The target was a nucleotidyltransferase domain-containing protein from Clostridium perfringens: MPFIINDFSVEKVKSFILKDIEYKQKKEQYNLELWMFGSALNKKNPNDIDILLLYPIETKDIKGIYEFKQYFKSNMEKYFNIDVDILLLSYEEENEINFKVKENCIFLF

The starting binder was a nanobody, numbered sequentially along its chain: QVQLVESGGGLVQAEGSLRLSCLVSGDTFSYAVIGWYRQAPGKQREFVARIFIGGSTDYADSVRGRFTISKDNSKKTLYLQMGSLQPEDTAVYYCRLYASPTYWGQGTQVTVSS

Modelled complex:
């Protein structure tokens, strides 16, 4: 099924991610995925942006993943001037609870 | 540094009711998926119920209609209202926070007598 959300909001977030090579480097280093969910998918002026960050459970550097989460959150909040909330789940937890389907998440990066 | 503390367990008669609580320390409570699991003697731990960030819920088929999960973000507390309790509901009940990493409580014993 095609998206029913306003592509404007999702595309601006995707563009933001592509501006900083650090995000691509950390995605590759930690095997991460970023997804968007929540009311911002359907609002022109959202009060917050909801992000799902997925990582492999076997990672040995969970502290580095947490640091990346805070870096991404802070930079996105500065850029959009909107609160950003990031849910961190392992791929294994995601497979267990099926959050992406339950919350209609859209792939970002 | 997240700790989960369950309470409200005890001995209850069949067809009775009980309310479990899980107090969560830390700032992640309101922005997390959180739920209940249980483990009966000699059995594997099993899913009971979970509540998502937006308030939607999942229940195991064995408890649907009898148990209600809820949360109070201001008190950082997860609840499980258990009704129509049966002896097969006897177990240690655990809360689980789906955050990096997953956190478990120490459990609270629920015993349902006939």

All structures and binding effects described here were computed, and only experiments could confirm them.

## Design 1: F52->G

In the binder's CDR2, F52 lay against target I97, F99 and K102. Mutating it to glycine was predicted to impair binding severely. No reliable binding pose emerged, probably because removing the ring left this largely hydrophobic patch uncovered.

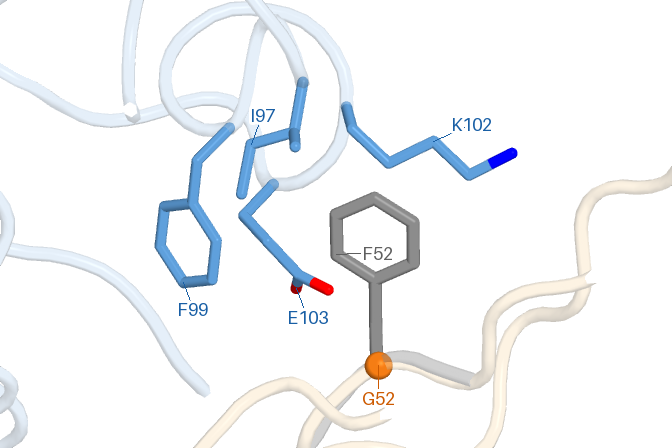
F52->G, overlaid on the earlier pose, near target I97, F99, K102 and E103, with the old side chain gray, the new residue orange and the target blue. Only one of the repeated predictions is pictured each time, with dashes for its possible hydrogen bonds; the text goes by what most predictions agree on, which may be fewer bonds.

## Design 2: A99->L

The binder's A99, in CDR3, only grazed target L88 and E93. With leucine there, the design came out behind the start in the prediction. Leucine made only faint contacts, while binder Y31 lost its hydrogen bonds to target D50 and the D85 backbone. The added bulk may have disturbed the fit.

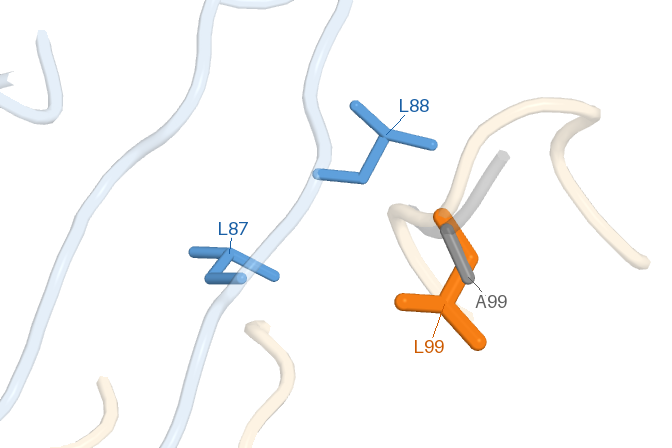
A99->L beside target L87 and L88.

## Design 3: V33->M

V33, in CDR1, rested on target I97 and F99. The predicted effect of methionine was strongly negative, and the complex could not be modelled with confidence. Both residues are hydrophobic, so the longer chain may simply have lacked room.

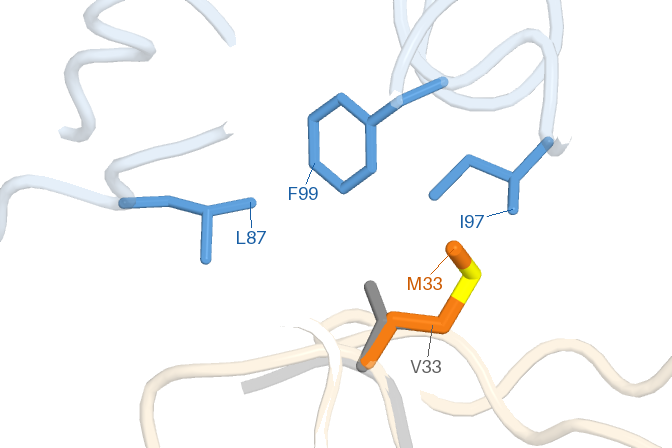
V33->M, overlaid on the earlier pose, near target L87, I97 and F99.

## Design 4: Y98->M

The CDR3 residue Y98 leaned on target I97. Methionine was predicted to improve binding, making this design the current lead. M98 kept the I97 contact and also packed against target E93, suggesting that a flexible chain followed this helix better than a rigid ring.

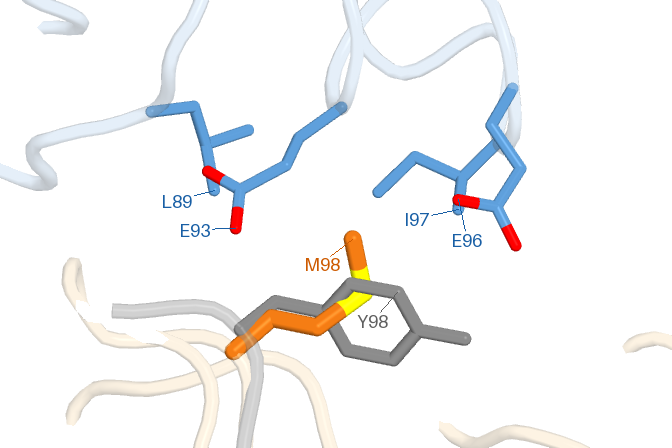
Y98->M with target L89, E93, E96 and I97.

## Design 5: R96->Y/P101->T

In CDR3, R96 formed a salt bridge with target E96, and P101 brushed target Y66. The double mutant came out far behind the current lead in the prediction and had no dependable pose. Losing the charge pair, loosening the loop by removing proline, or both could have been responsible.

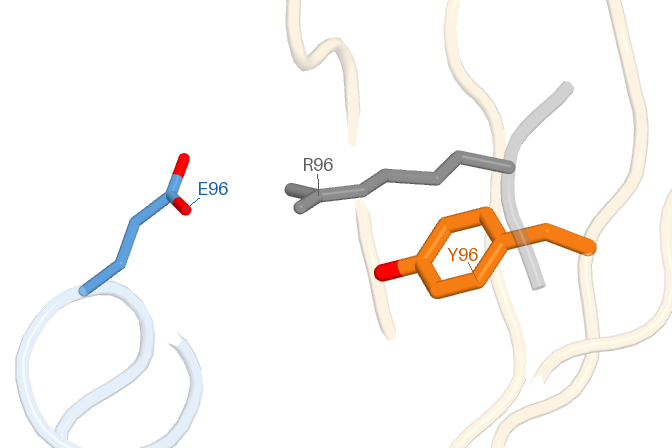
R96->Y beside target E96.

## Design 6: M98->I/S100->D

M98 contacted target E93 and I97, while its CDR3 neighbor S100 hydrogen-bonded to target Y55, Y66, E93 and the L88 backbone. Together, the mutations were predicted to impair binding greatly.

I98 no longer reached E93, D100 hydrogen-bonded only to Y66, and binder Y31 lost its hydrogen bonds. A carboxylate may have been poorly suited to the nonpolar surroundings of position 100, though the two mutations were not separated.

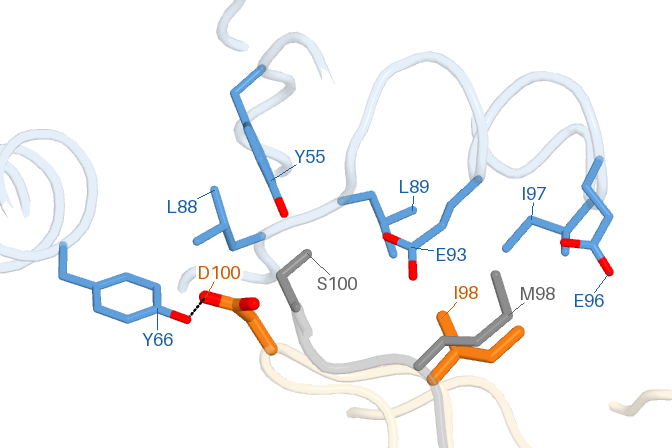
M98->I/S100->D with target Y55, Y66, L88, L89, E93, E96 and I97.

## Design 7: F52->L

F52 still covered target I97, F99 and K102. The predicted effect of leucine was negative. L52 packed against K102 alone, and binder R50 now sat near that like-charged lysine. The smaller side chain apparently covered the patch less well than the ring.

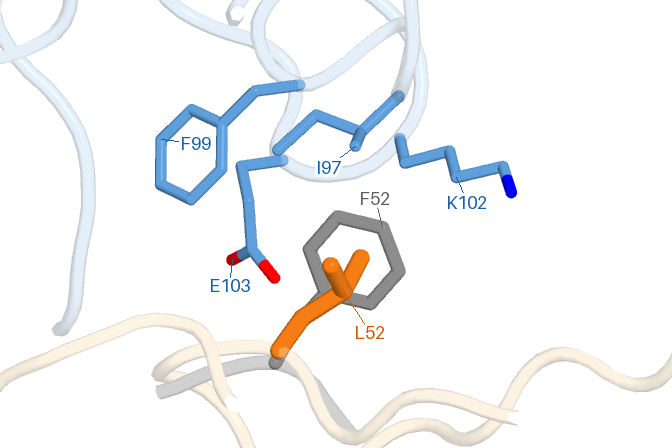
F52->L near target I97, F99, K102 and E103.

## Design 8: F52->L/S100->L

This design paired the same CDR2 mutation with replacement of S100, which hydrogen-bonded to target Y55, Y66, L88 and E93. It came out ahead in the prediction, and both mutations entered the current lead.

L100 nestled among target Y55, I62, I65 and Y66, keeping the backbone hydrogen bond to Y66, whereas L52 made only light contacts. Since F52->L alone had been unfavorable, the gain most likely came from L100 filling a hydrophobic pocket that serine was too small to occupy.

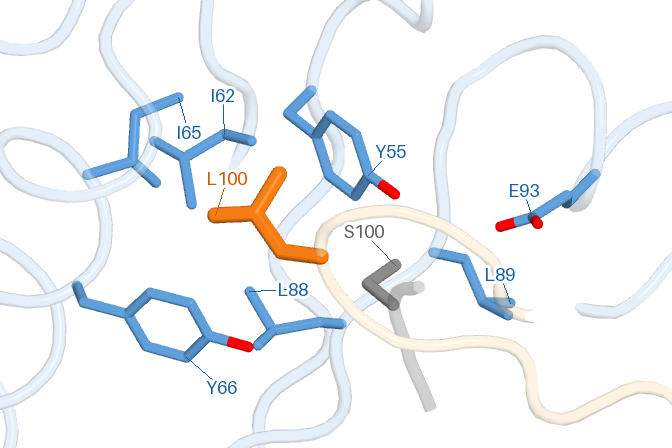
S100->L among target Y55, I62, I65, Y66, L88, L89 and E93.

## Design 9: L100->Y

L100 occupied the pocket lined by target Y55, I62, I65 and Y66. Tyrosine was predicted to impair binding sharply. It touched target I62, I65 and L88, but backbone hydrogen bonds from binder positions 99 and 100 to target Y55 and Y66 disappeared. The larger ring probably kept the loop from seating properly.

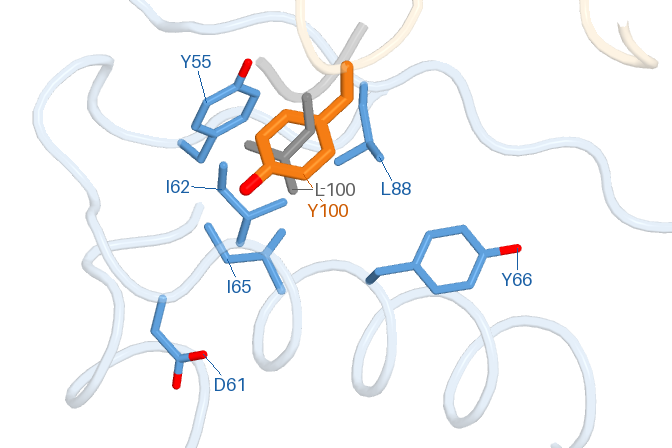
L100->Y among target Y55, D61, I62, I65, Y66 and L88.

## Design 10: L52->I

L52 lightly touched target I97, K102 and E103. With isoleucine, the predicted effect was neutral, and the current lead kept leucine. I52 packed on target F99, while binder V33 lost contact with target L87. The two isomers seemed to offer comparable fits.

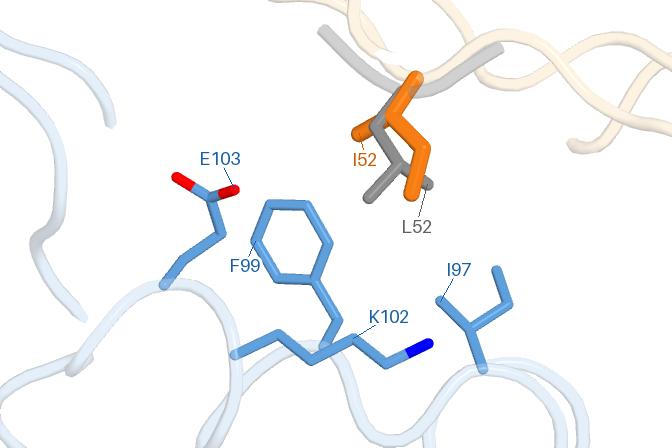
L52->I near target I97, F99, K102 and E103.

## Design 11: I53->P/T102->N

I53, in CDR2, rested against target L87, and T102, in CDR3, hydrogen-bonded to target E93. The predicted effect was positive, and both mutations were carried into the current lead.

P53 packed against target F37, F99 and E103, and N102 retained the E93 bond. Binder V33 and L52 also gained contact with target F99, although binder Y31 and Y37 lost hydrogen bonds. Proline may have shaped CDR2 to fit the aromatic surface, but neither mutation was tried alone.

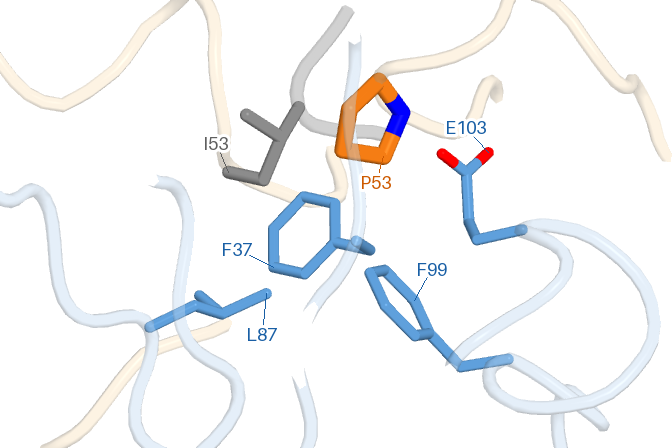
I53->P with target F37, L87, F99 and E103.

## Design 12: P101->S/N102->T

P101 skimmed target Y66, and N102 hydrogen-bonded to target E93. This design fell far behind the current lead in the prediction. T102 did not form that bond, and binder L100 lost its packing on target Y55 and I62. Threonine had bonded to E93 in earlier leads, so loss of proline's rigidity was a plausible cause, though not an isolated one.

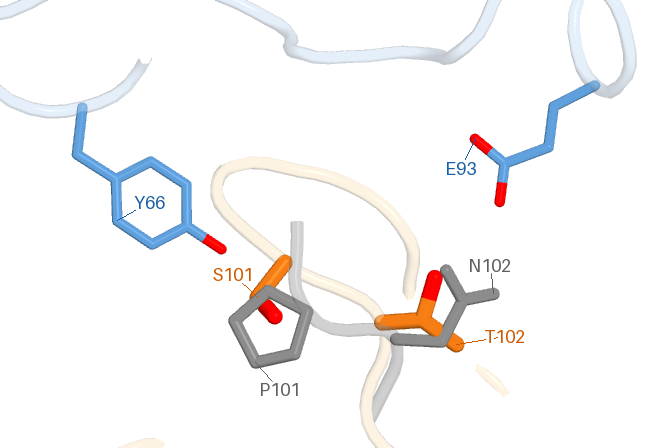
P101->S/N102->T beside target Y66 and E93.

## Design 13: G54->Q/A99->D

The backbone of G54, in CDR2, hydrogen-bonded to target E103, while A99 scarcely met target L88. Predicted binding was essentially unchanged, so neither mutation was kept. Q54 added contacts with E103, and D99 touched target L87 and hydrogen-bonded to the L88 backbone. The cost of stripping water from these polar groups may have offset their new bonds.

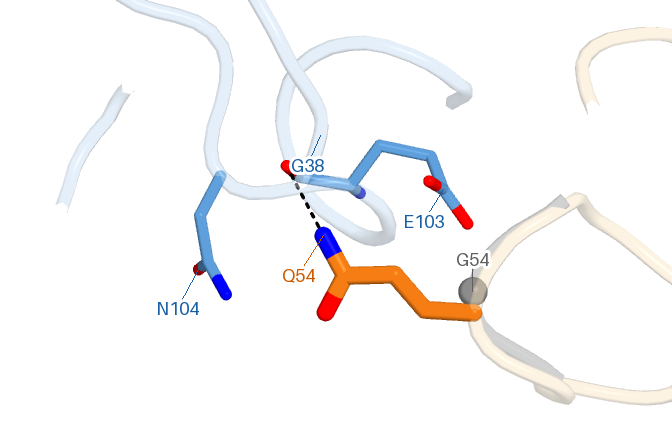
G54->Q near target G38, E103 and N104.

## Design 14: R50->W

R50, in CDR2, lay against target I97. Tryptophan was predicted to impair binding substantially. It reached both I97 and target F99, but the binder shifted, separating its V33 from target F99, L52 from target K102 and P53 from target F37. The bulky ring seemed to gain contact at its neighbors' expense.

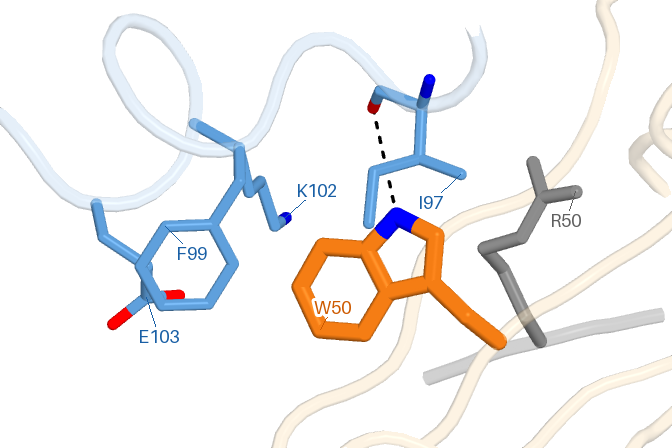
R50->W near target I97, F99, K102 and E103.

## Design 15: Y31->P/R50->L

Y31, in CDR1, covered target D85, I86 and L87, and R50 contacted target I97. The predicted effect was strongly negative. P31 hardly reached that strand, and although L50 kept the I97 contact, the pose moved and binder P53 and G54 lost their hold on target E103. Either mutation could have unseated the binder.

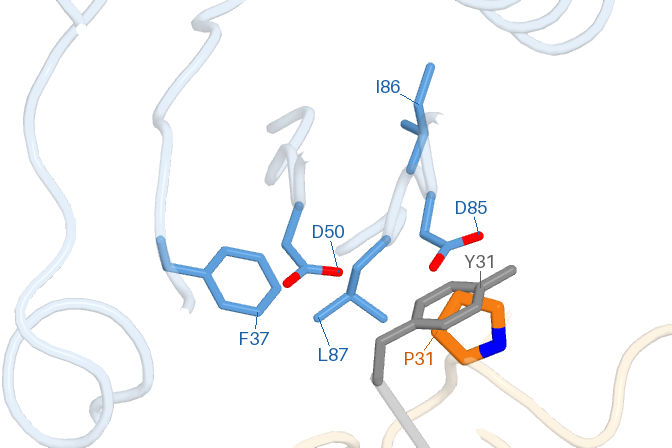
Y31->P with target F37, D50, D85, I86 and L87.

## Design 16: R50->V/S56->N

R50 packed against target I97, and S56, also in CDR2, was in marginal contact with target K102. The pair came out far behind in the prediction. V50 still touched I97 and N56 hydrogen-bonded to target E103, but binder P53 left target F37, F99 and E103. Touching I97 was apparently not enough; arginine may have helped position CDR2, though N56 could share the blame.

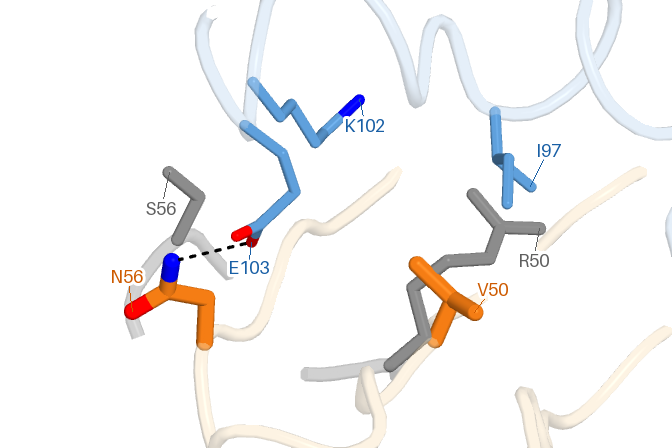
R50->V/S56->N near target I97, K102 and E103.

## Design 17: G54->F/L100->M

G54 made a backbone hydrogen bond to target E103, and L100 sat among target Y55, I62, Y66 and L88. These mutations were predicted to impair binding heavily.

M100 stayed in the pocket, while F54 lay on target F37, G38 and D50 without the E103 bond, and binder P53 lost F37. The new ring may have displaced CDR2, but a cost from methionine could not be excluded.

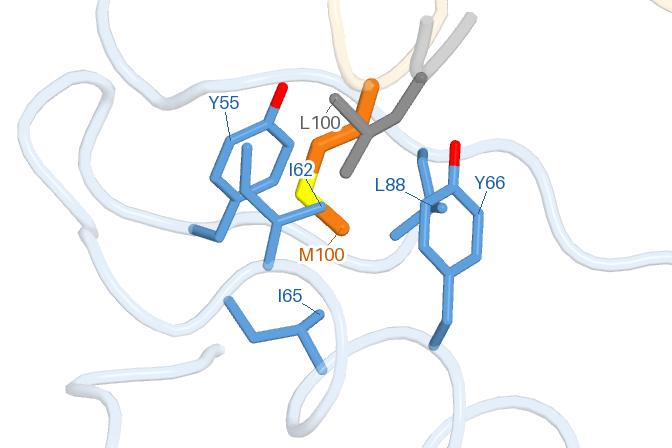
L100->M among target Y55, I62, I65, Y66 and L88.

## The final design

Design 11 was the best overall. Carrying F52->L/I53->P/Y98->M/S100->L/T102->N, it came out far ahead of the start in the prediction, with a confidently modelled interface.

Its sequence was: QVQLVESGGGLVQAEGSLRLSCLVSGDTFSYAVIGWYRQAPGKQREFVARILPGGSTDYADSVRGRFTISKDNSKKTLYLQMGSLQPEDTAVYYCRLMALPNYWGQGTQVTVSS

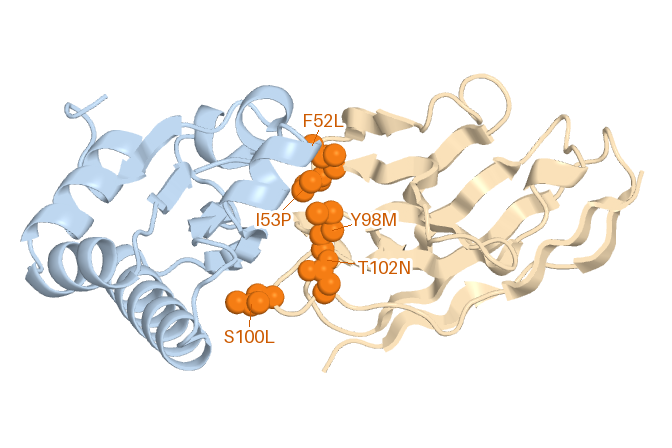
The whole final complex, with the target pale blue, the binder pale orange and side chains that differ from the start as orange spheres.

## What the target wants from a binder

The predictions favored a medium-sized hydrophobic side chain at binder position 100, with leucine filling the pocket around target Y55, I62, Y66 and L88 while preserving the backbone bond to Y66. Nearby, they favored flexible M98 along target E93 and I97, in a loop that retained P101 and a hydrogen-bond donor at 102 for E93.

On the target surface formed by F37, I97 and F99, they favored compact V33, a substantial hydrophobic residue at 52 and, in combination with N102, P53. Phenylalanine beat leucine at 52 in the only direct comparison. Binder Y31 covered the target's D85–L87 strand, and polar anchors came from the G54 backbone to target E103 and a salt bridge from binder D58 to target K102.

The predictions argued against glycine at 52, methionine at 33, leucine at 99 and tyrosine at 100. Every design that replaced R50, P101, R96 or Y31 also fared much worse, although only R50 was changed on its own. Overall, they favored side chains that filled available space without displacing their neighbors.